The target is a zinc-ribbon 15 domain-containing protein from Oscillospiraceae.

Target sequence: MFFVGLAGIDGKVDYCGIAKGCSCPGCGGQSPFHVSKQYNCFHLFFLPLKKFHIHYAAVCPQCASIYELGPEKGAQAEAEGVVTISRMDLAPIRR

Starting antibody Fv, numbered sequentially along each chain: VH: QVQLVQSGAEVKKPGESVKVSCKASGYTSDVLAIHWVRQAPGQGLEWMGWIVAGYGNIQYNEKFKGRVTITADKSTSTAYMELSSLRSEDTAVYYCARGLGTMDYWGQGTTVTVSS VL: DIQMTQSPSSLSASVGDRVTITCKASQNIKKFLAWYQQKPGKAPKLLISSADVLQSGVPSRFSGSGSGTDFTLTISSLQPEDFATYFCQQDRSKPYTFGQGTKVEIK

The predicted pose of the binder on its target:
């Protein structure tokens, strides 16, 4: 963590809507995935100035399996609240 | 099947604190948020905050900042909400709910009554 | 904070009626809008996410529409089990906020 005066870096999670059009690879469920954005936010004097390390996750509401969603489809979900995806848009979360 | 089971009703006096538990069963996922939402008698719903336990992310409605503490215990799949410095206006049903924004599963609610 | 305003506050209707409830956001929330049903003594139940996406297990007589600031929940043919209070919720930005509710009552 870096802090100098009123500057800081925070981890954030934002809801980015749903991803539909694809069944869950893990459970076969048909419910739309819920998309989140994870990122770090640099701020100064309580003003958010920059977001970085941006990753999008798609979560199956039925089995809770987590997939990485690419930046283009993730950004579309965030901008519109909904995005249409195919199985090729989902990758297993690396660990 | 997903279930959220909350602790039982509480009667409190002004100035006291209350801690409500919410045990999740059926699924365990560190990325799903647990929200806390309250509803005063005959009133609408008010979002208090959330915890995304897998990312350690906790966010509060500024209205309650300084009085509300949201925590989770991953080993028991239980989230907690503690509200301090209770006032009569805090009399409400307190719900936990699962979701990343949209809340698709709700606990049964915990009635907290604050009276002299 | 984003204010959500529902209309009407209450309405009376008969089984079979078409019911329309509106929700207005104080700023553009795109399609980040959910609808909930709540019966007395029960927790809310999610009906619609993302303005117009019906939740699994919810009857097709429920539909949602809208984007931006103006949103509508429609029940095409009201059934006895649909008498309840309905809430909209924005999930565009925190704090998430709800409409004040619309109570649908038997005529």
């Amino acid at each position: 963590m870096f802090f100098v005066g009123l500057a800081g870096i925070d981890g954030k999670v934002d809801y980015c809507g749903i991803a539909k059009g694809c069944s869950c690879p893990g459970c076969g469920g048909q419910s739309p995935f819920h998309v989140s954005k994870q990122y770090n936010c640099f701020h100064l004097f309580f003003l958010p100035l920059k977001k970085f390390h941006i990753h999008y996750a798609a979560v199956c509401p039925q089995c809770a399996s987590i997939y990485e969603l690419g930046p283009e489809k993730g950004a579309q979900a965030e901008a519109e609240g909904v995005v249409t995806i195919s199985r090729m848009d989902l990758a297993p979360i690396r660990r | 099947q997903v279930q959220l089971v909350q602790s039982g009703a509480e009667v409190k006096k002004p100035g006291e604190s209350v801690k409500v538990s919410c045990k999740a069963s059926g699924y365990t996922s560190d990325v799903l948020a647990i929200h806390w939402v309250r509803q005063a008698p005959g009133q609408g719903l008010e979002w208090m905050g959330w915890i995304v336990a897998g990312y350690g992310n906790i966010q509060y409605n500024e209205k309650f900042k300084g009085r509300v503490t949201i925590t989770a215990d991953k080993s028991t799949s239980t989230a907690y909400m503690e509200l301090s410095s209770l006032r009569s206006e805090d009399t409400a049903v307190y719900y936990c709910a699962r979701g990343l924004g949209t809340m698709d599963y709700w606990g049964q609610g915990t009635t907290v009554t604050v009276s002299s | 904070d984003i204010q959500m305003t529902q209309s009407p506050s209450s309405l009376s209707a008969s089984v079979g009626d078409r019911v329309t409830i509106t929700c207005k956001a104080s700023q553009n929330i795109k399609k980040f809008l959910a609808w909930y049903q709540q019966k007395p003594g029960k927790a809310p139940k999610l009906l619609i996410s993302s303005a117009d996406v019906l939740q699994s297990g919810v009857p097709s007589r429920f539909s949602g529409s809208g984007s931006g600031t103006d949103f509508t929940l429609t029940i095409s043919s009201l059934q006895p089990e649909d008498f309840a209070t309905y809430f909209c919720q924005q999930d565009r930005s925190k704090p998430y906020t709800f409409g004040q509710g619309t109570k649908v009552e038997i005529k």

All structures and effects described here are computed predictions of the binding interface, not measurements.

## Design 1: heavy-chain position 100

The first replacement is L to S at heavy-chain position 100, in CDR-H3, where the leucine rests against the target's Y15, H34, S36 and V59. This variant is predicted to bind far less tightly than the starting antibody, which remains the working design. No reliable bound arrangement emerges. Serine is short and polar, so it probably cannot cover the surface that leucine buries.

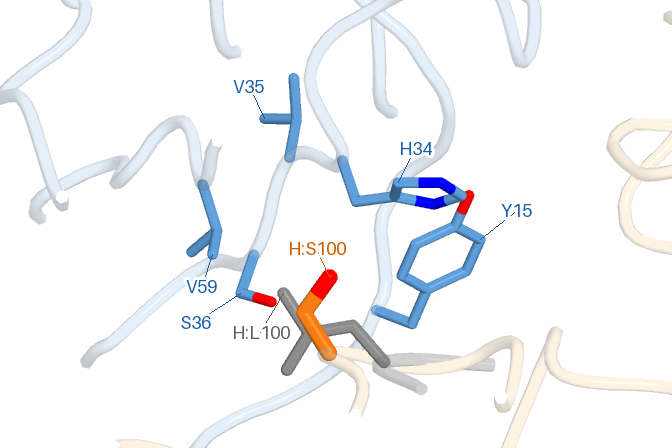
L to S at heavy-chain position 100, with the old side chain in gray, the new one in orange, and target Y15, H34, S36 and V59 in blue. Dashes in these pictures mark polar contacts in a single prediction; some don't hold up in repeat predictions, and the text doesn't count them.

## Design 2: heavy-chain position 27

In CDR-H1, heavy-chain Y27 lies against target Q62 and C63 and hydrogen-bonds to the Q62 backbone. What Y to H at position 27 does to predicted binding is strengthen it, and this becomes the working design.

Histidine touches the same residues but gives up the hydrogen bond. Elsewhere, light-chain K30 and F32 now meet target E80, and light-chain K31 forms a backbone-to-backbone hydrogen bond with it. The smaller ring may let the antibody settle in a way that favors the light chain.

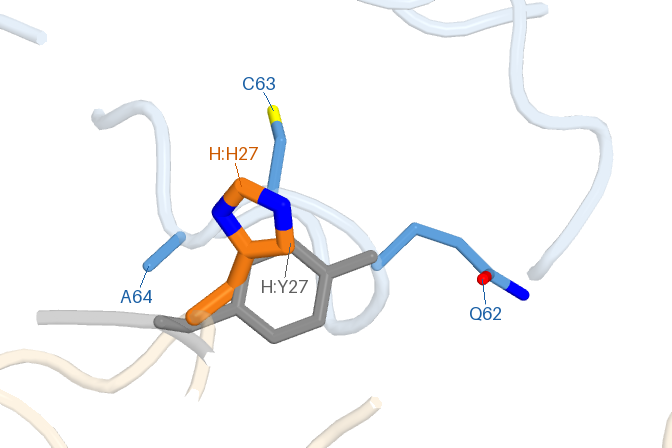
Y to H at heavy-chain position 27, beside target Q62, C63 and A64.

## Design 3: heavy-chain position 32

Heavy-chain L32, also in CDR-H1, touches target V59. L to Y at position 32 is worth a look, because it hardly moves predicted binding. The working design keeps its leucine.

The tyrosine finds no consistent partner, while heavy-chain Y55 picks up target G11. Either the leucine's contact contributes little or the new one offsets its loss.

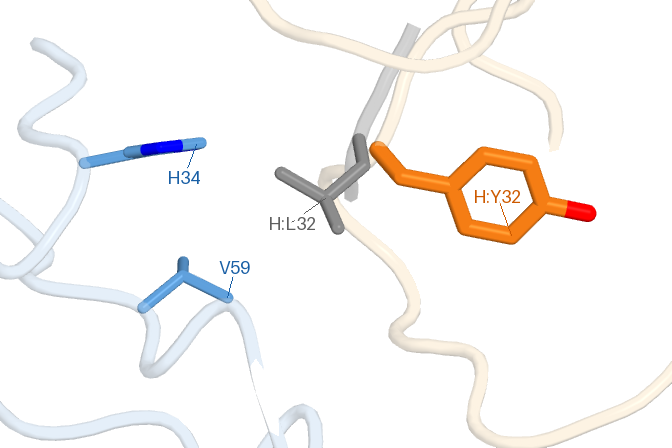
L to Y at heavy-chain position 32, near target H34 and V59.

## Design 4: light-chain position 96

The next replacement is Y to I at light-chain position 96, in CDR-L3, where the tyrosine only grazes target Y15. My read of the prediction is that there is probably no real difference in affinity, so the replacement is not kept.

Isoleucine makes no lasting contact, and the antibody shifts on the target. Heavy-chain Y55 gains target G11 and K12, and heavy-chain G56 forms a backbone hydrogen bond with G11. Meanwhile, heavy-chain H27 leaves target Q62 and C63, and heavy-chain V31 leaves I66. The gains in CDR-H2 seem to balance the losses in CDR-H1.

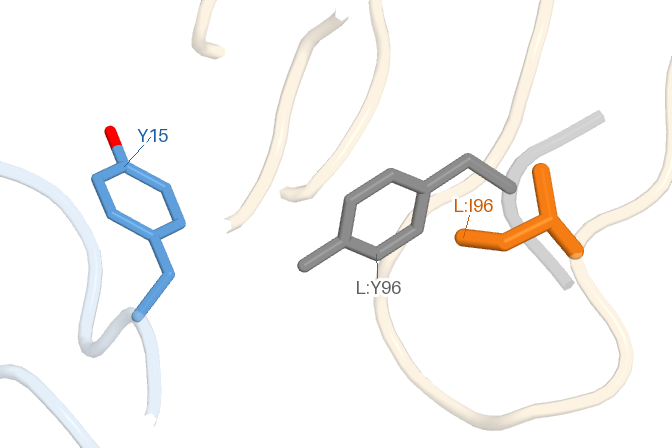
Y to I at light-chain position 96, near target Y15.

## Design 5: light-chain position 32

Light-chain F32, in CDR-L1, nestles among target Y15, C16, E78, E80 and G81. With F to Y at position 32, computed binding is sharply down against the working design, and phenylalanine stays.

The model cannot place this variant with confidence. Tyrosine adds only a hydroxyl, which suggests that the ring's tip sits where there is no spare room or no partner for a polar group.

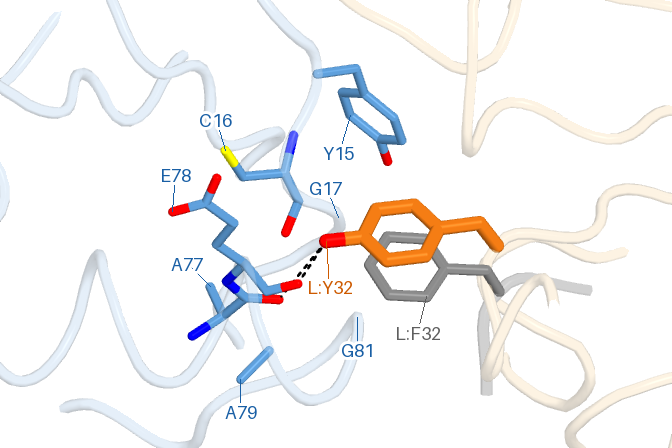
F to Y at light-chain position 32, among target Y15, C16, E78 and G81.

## Design 6: light-chain position 53

In CDR-L2, light-chain V53 makes a hydrophobic contact with target I18. For the variant with V to P at position 53, predicted binding deteriorates severely, and the working design is unchanged.

No convincing complex forms. Proline restricts the backbone and removes its amide hydrogen, so it may distort the short loop that presents both this residue and light-chain S50 to I18.

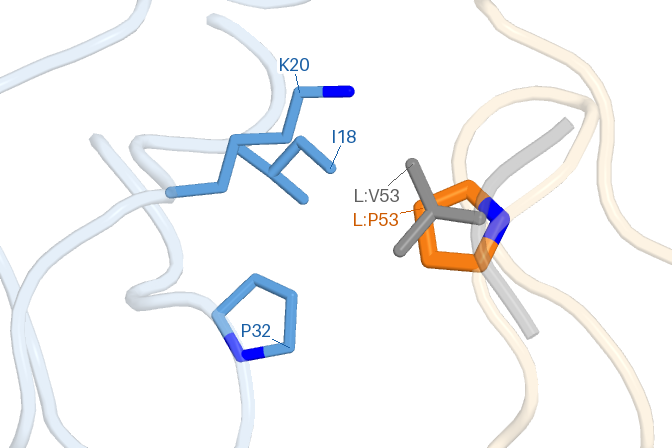
V to P at light-chain position 53, near target I18, K20 and P32.

## Design 7: heavy-chain position 100

This design makes the replacement L to Y at heavy-chain position 100, where the working design's leucine contacts target Y15 and H34. The variant is expected to bind much less tightly than the working design and is set aside.

It has no dependable docked position. Tyrosine is probably too bulky for a site that serine appears too small to fill.

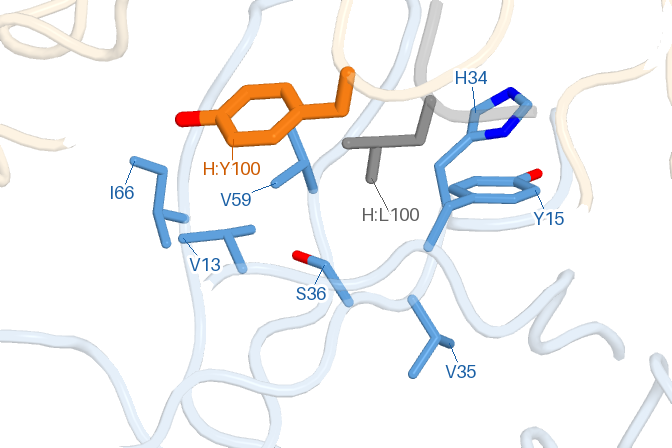
L to Y at heavy-chain position 100, with target V13, Y15, H34 and V59.

## Design 8: heavy-chain position 99

Heavy-chain G99, in CDR-H3, just brushes target H34. The modelled effect of G to A at position 99 is to weaken binding, so glycine is retained.

Alanine has no stable contact of its own. Heavy-chain Y55 and G56 engage the target around G11 and K12, but heavy-chain H27, V31 and L32 lose target Q62, I66 and V59, respectively. The added methyl may alter CDR-H3 enough to tilt CDR-H1 away from the surface.

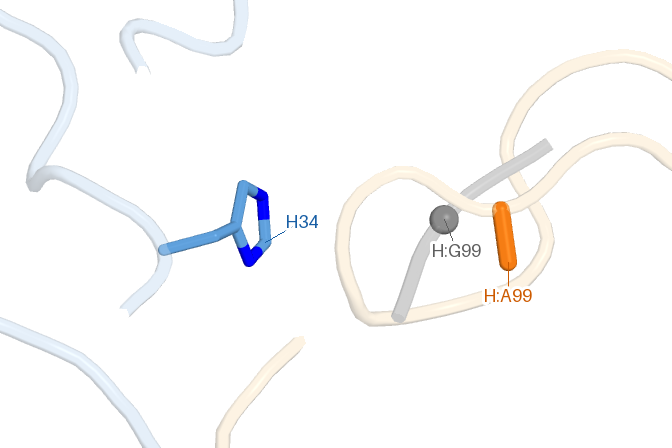
G to A at heavy-chain position 99, beside target H34.

## Design 9: light-chain position 92

Light-chain R92, in CDR-L3, hydrogen-bonds to the backbone of target E78. R to Y at position 92 deserves attention because it greatly impairs predicted binding. It is not carried forward.

The prediction settles on no clear binding mode. Arginine's long, flexible, positive side chain suits a backbone carbonyl near acidic residues, and a rigid, neutral ring probably cannot stand in for it.

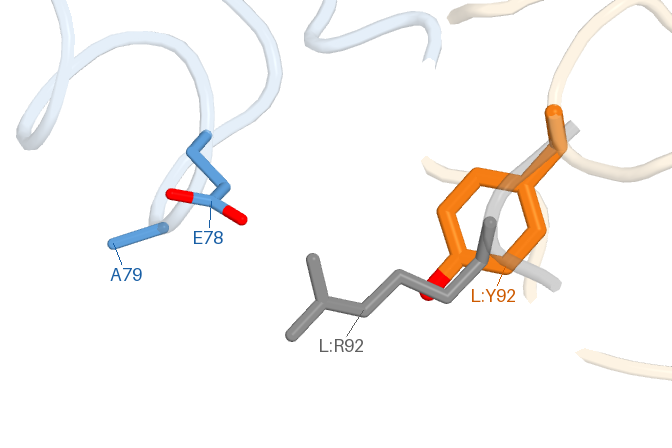
R to Y at light-chain position 92, beside target E78 and A79.

## Design 10: heavy-chain position 98

At the base of CDR-H3, heavy-chain R98 forms a hydrogen bond with the backbone of target P61. The replacement is R to D at position 98, and I read the computed result as a probable large loss in affinity. Arginine stays.

The complex no longer takes a well-defined form. Aspartate is much shorter, reverses the charge and cannot donate a hydrogen bond to the proline's carbonyl. It may also unsettle the loop itself.

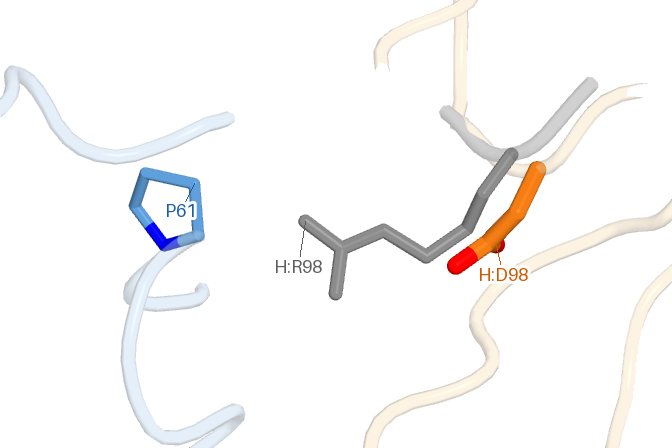
R to D at heavy-chain position 98, near target P61.

## Design 11: heavy-chain position 101

Heavy-chain G101, in CDR-H3, makes only glancing contact with target Y15. G to V at position 101 puts predicted binding far below that of the working design, and the replacement is dropped.

No trustworthy placement is found. The glycine's slight contact does not explain so large an effect. Valine may crowd the target, or the loop may need a backbone shape that only glycine adopts easily.

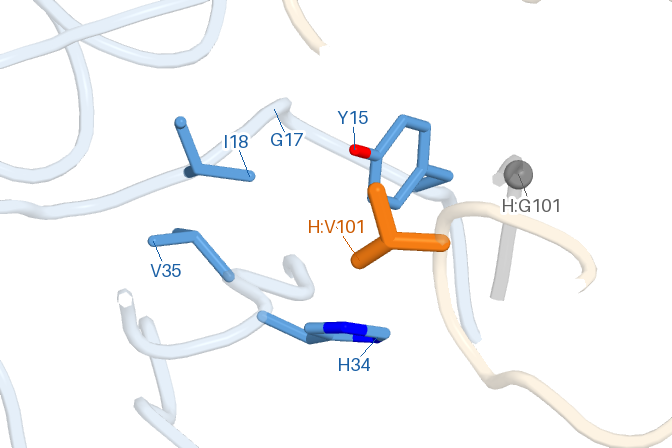
G to V at heavy-chain position 101, with the variant laid onto the earlier design's pose near target Y15, G17, I18 and H34.

## Design 12: light-chain position 91

Light-chain D91, in CDR-L3, sits against target Y15. For the variant with D to N at position 91, predicted binding improves. It becomes the working design and carries heavy-chain H27 with it.

Asparagine touches the same tyrosine, so the contact alone does not account for the gain. The amide keeps nearly the same shape without the negative charge, which probably makes it less costly to bury against an aromatic ring.

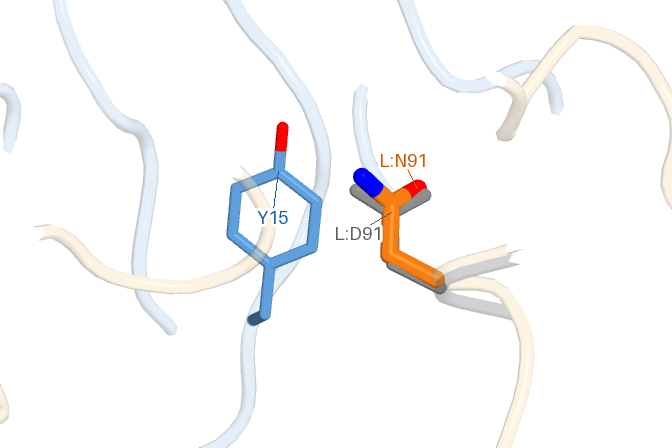
D to N at light-chain position 91, against target Y15.

## Design 13: heavy-chain position 100

L to Y at heavy-chain position 100 returns, now alongside light-chain N91, with the leucine still touching target Y15 and H34. This variant is predicted to bind far less tightly than the working design, so leucine stays.

This time the tyrosine finds a place against target V13, Y15 and V59. Heavy-chain N57 and light-chain K94 hydrogen-bond to the backbones of target G11 and V13, respectively, and heavy-chain T102 meets H34. However, heavy-chain L32 loses target V59, and light-chain K30 and K31 lose E80. The large ring seems to fit only by displacing the antibody, and the new contacts do not compensate.

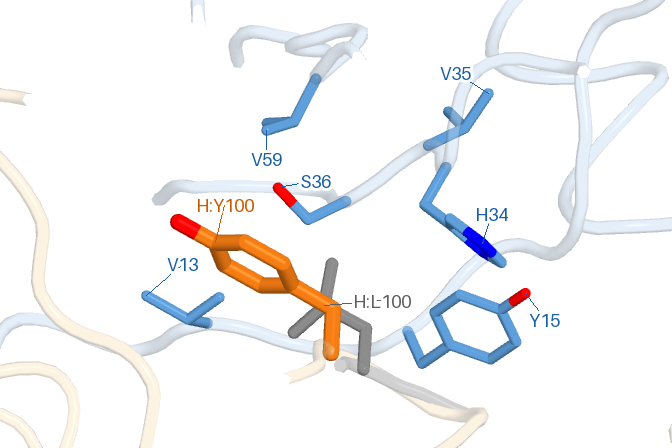
L to Y at heavy-chain position 100, among target V13, Y15, H34 and V59.

## Design 14: light-chain position 92

Here the replacement is R to V at light-chain position 92, where arginine hydrogen-bonds to the target's E78 backbone. Its computed effect is to weaken binding greatly, and it is not adopted.

Valine does not hold on to the target. Heavy-chain L100 and T102 gain target V59 and H34, respectively, and light-chain K94 bonds to the V13 backbone. As in design 13, heavy-chain L32 releases V59 and light-chain K30 and K31 release E80. Since both tyrosine and valine do badly here, arginine's reach and hydrogen bonding probably anchor this edge of the interface.

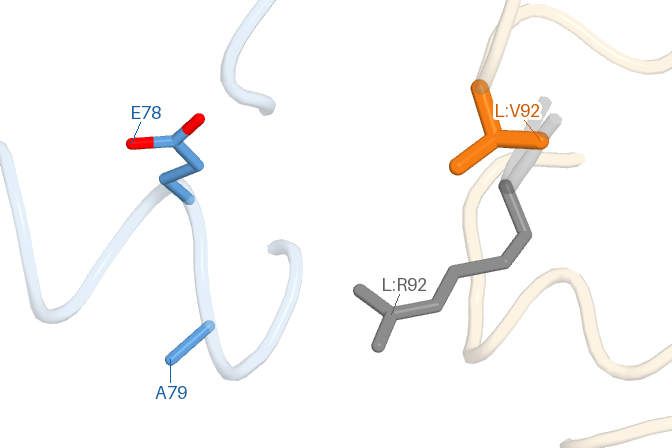
R to V at light-chain position 92, beside target E78 and A79.

## Design 15: heavy-chain position 100

This design takes L to N at heavy-chain position 100, replacing the leucine that lies on target Y15 and H34. It is instructive because it impairs predicted binding, though less drastically than serine or tyrosine did in their comparisons. The working design stands.

Asparagine keeps Y15 but loses H34. It resembles leucine in size and branching while being polar, so these variants together suggest that the site needs a medium-sized side chain and prefers a nonpolar one.

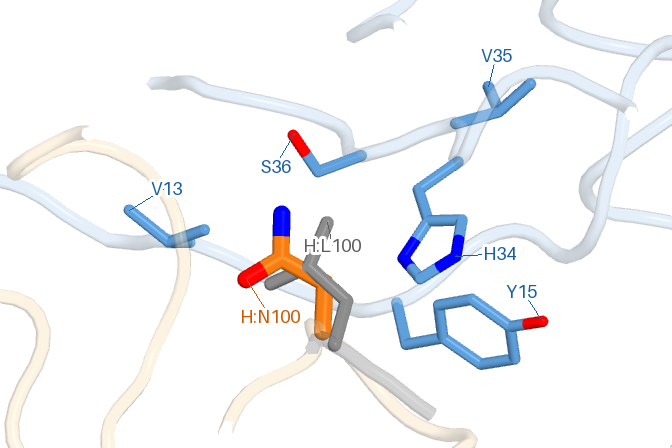
N in place of L at heavy-chain position 100, near target Y15, H34 and S36.

## Design 16: heavy-chain position 29

Heavy-chain S29, in CDR-H1, lightly touches target A64 and I66. My read on S to D at position 29 is a probable loss in predicted affinity, so serine remains.

Aspartate only skims target A64 and R95, with no salt bridge to the arginine. An unpaired charge beside a nonpolar patch may be the cost, though such faint contacts leave the cause uncertain.

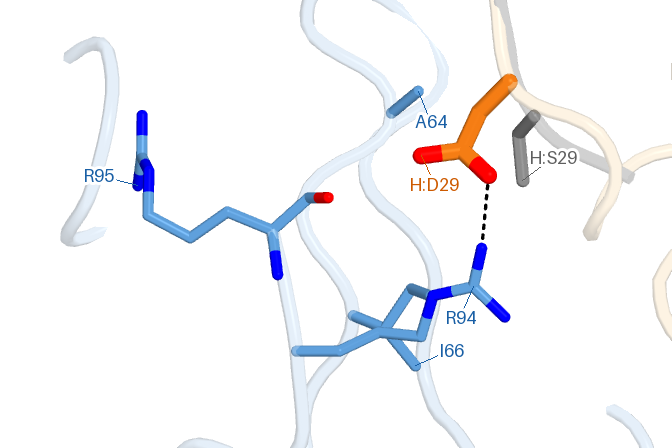
S to D at heavy-chain position 29, near target A64, I66, R94 and R95.

## Design 17: light-chain position 50

Light-chain S50, in CDR-L2, contacts target I18 and hydrogen-bonds to the G81 backbone. With S to R at position 50, modelled binding is steeply down against the working design, and the replacement is rejected.

No credible bound structure results. Although the acidic target residue E80 is nearby, arginine is probably too large for a space where serine bonds at close range.

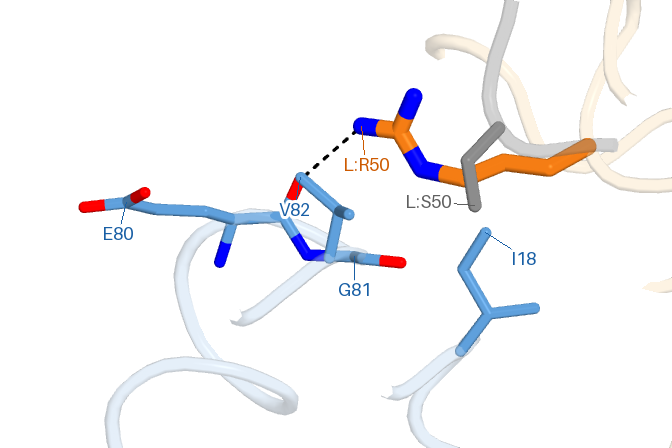
S to R at light-chain position 50, near target I18, E80, G81 and V82.

## The resulting antibody

The best overall is design 12, which combines Y to H at heavy-chain position 27 with D to N at light-chain position 91. It is predicted to bind far better than the starting antibody, although its modelled interface is only moderately certain.

Final sequence: VH: QVQLVQSGAEVKKPGESVKVSCKASGHTSDVLAIHWVRQAPGQGLEWMGWIVAGYGNIQYNEKFKGRVTITADKSTSTAYMELSSLRSEDTAVYYCARGLGTMDYWGQGTTVTVSS VL: DIQMTQSPSSLSASVGDRVTITCKASQNIKKFLAWYQQKPGKAPKLLISSADVLQSGVPSRFSGSGSGTDFTLTISSLQPEDFATYFCQQNRSKPYTFGQGTKVEIK

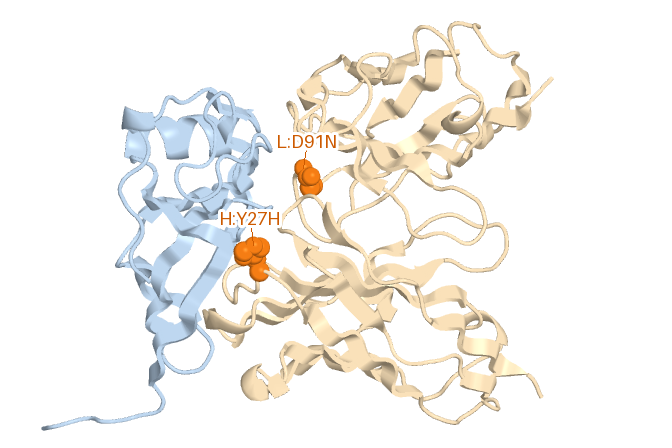
The whole final complex, with the target in pale blue, the antibody in pale orange and the side chains that differ from the start as orange spheres.

## What this target wants

Around target Y15 and H34, the predictions favor close-fitting, uncharged side chains: leucine at heavy-chain position 100, phenylalanine at light-chain position 32 and asparagine over aspartate at light-chain position 91. They also favor glycines at heavy-chain positions 99 and 101. Heavy-chain D104 adds a hydrogen bond to H34, though it is untested.

Farther out, they favor hydrogen bonds to the target's backbone, from heavy-chain R98 to P61, light-chain R92 to E78 and the small light-chain S50 to G81. Light-chain V53 supplies a nonpolar partner for I18, and histidine is preferred to tyrosine at heavy-chain position 27, beside C63. The final model also has light-chain K30 in a salt bridge with E80, light-chain K31 bonded to that residue's backbone, and heavy-chain Y55 lying along G11 to V13 and hydrogen-bonding to Q38. None of these last residues is tested by replacement.

Heavy-chain position 32 and light-chain position 96 each tolerate the one replacement tried. The predictions argue against extra bulk near Y15 or I18, a small or polar residue at heavy-chain position 100, proline at light-chain position 53, aspartate at heavy-chain position 29, and giving up either anchoring arginine.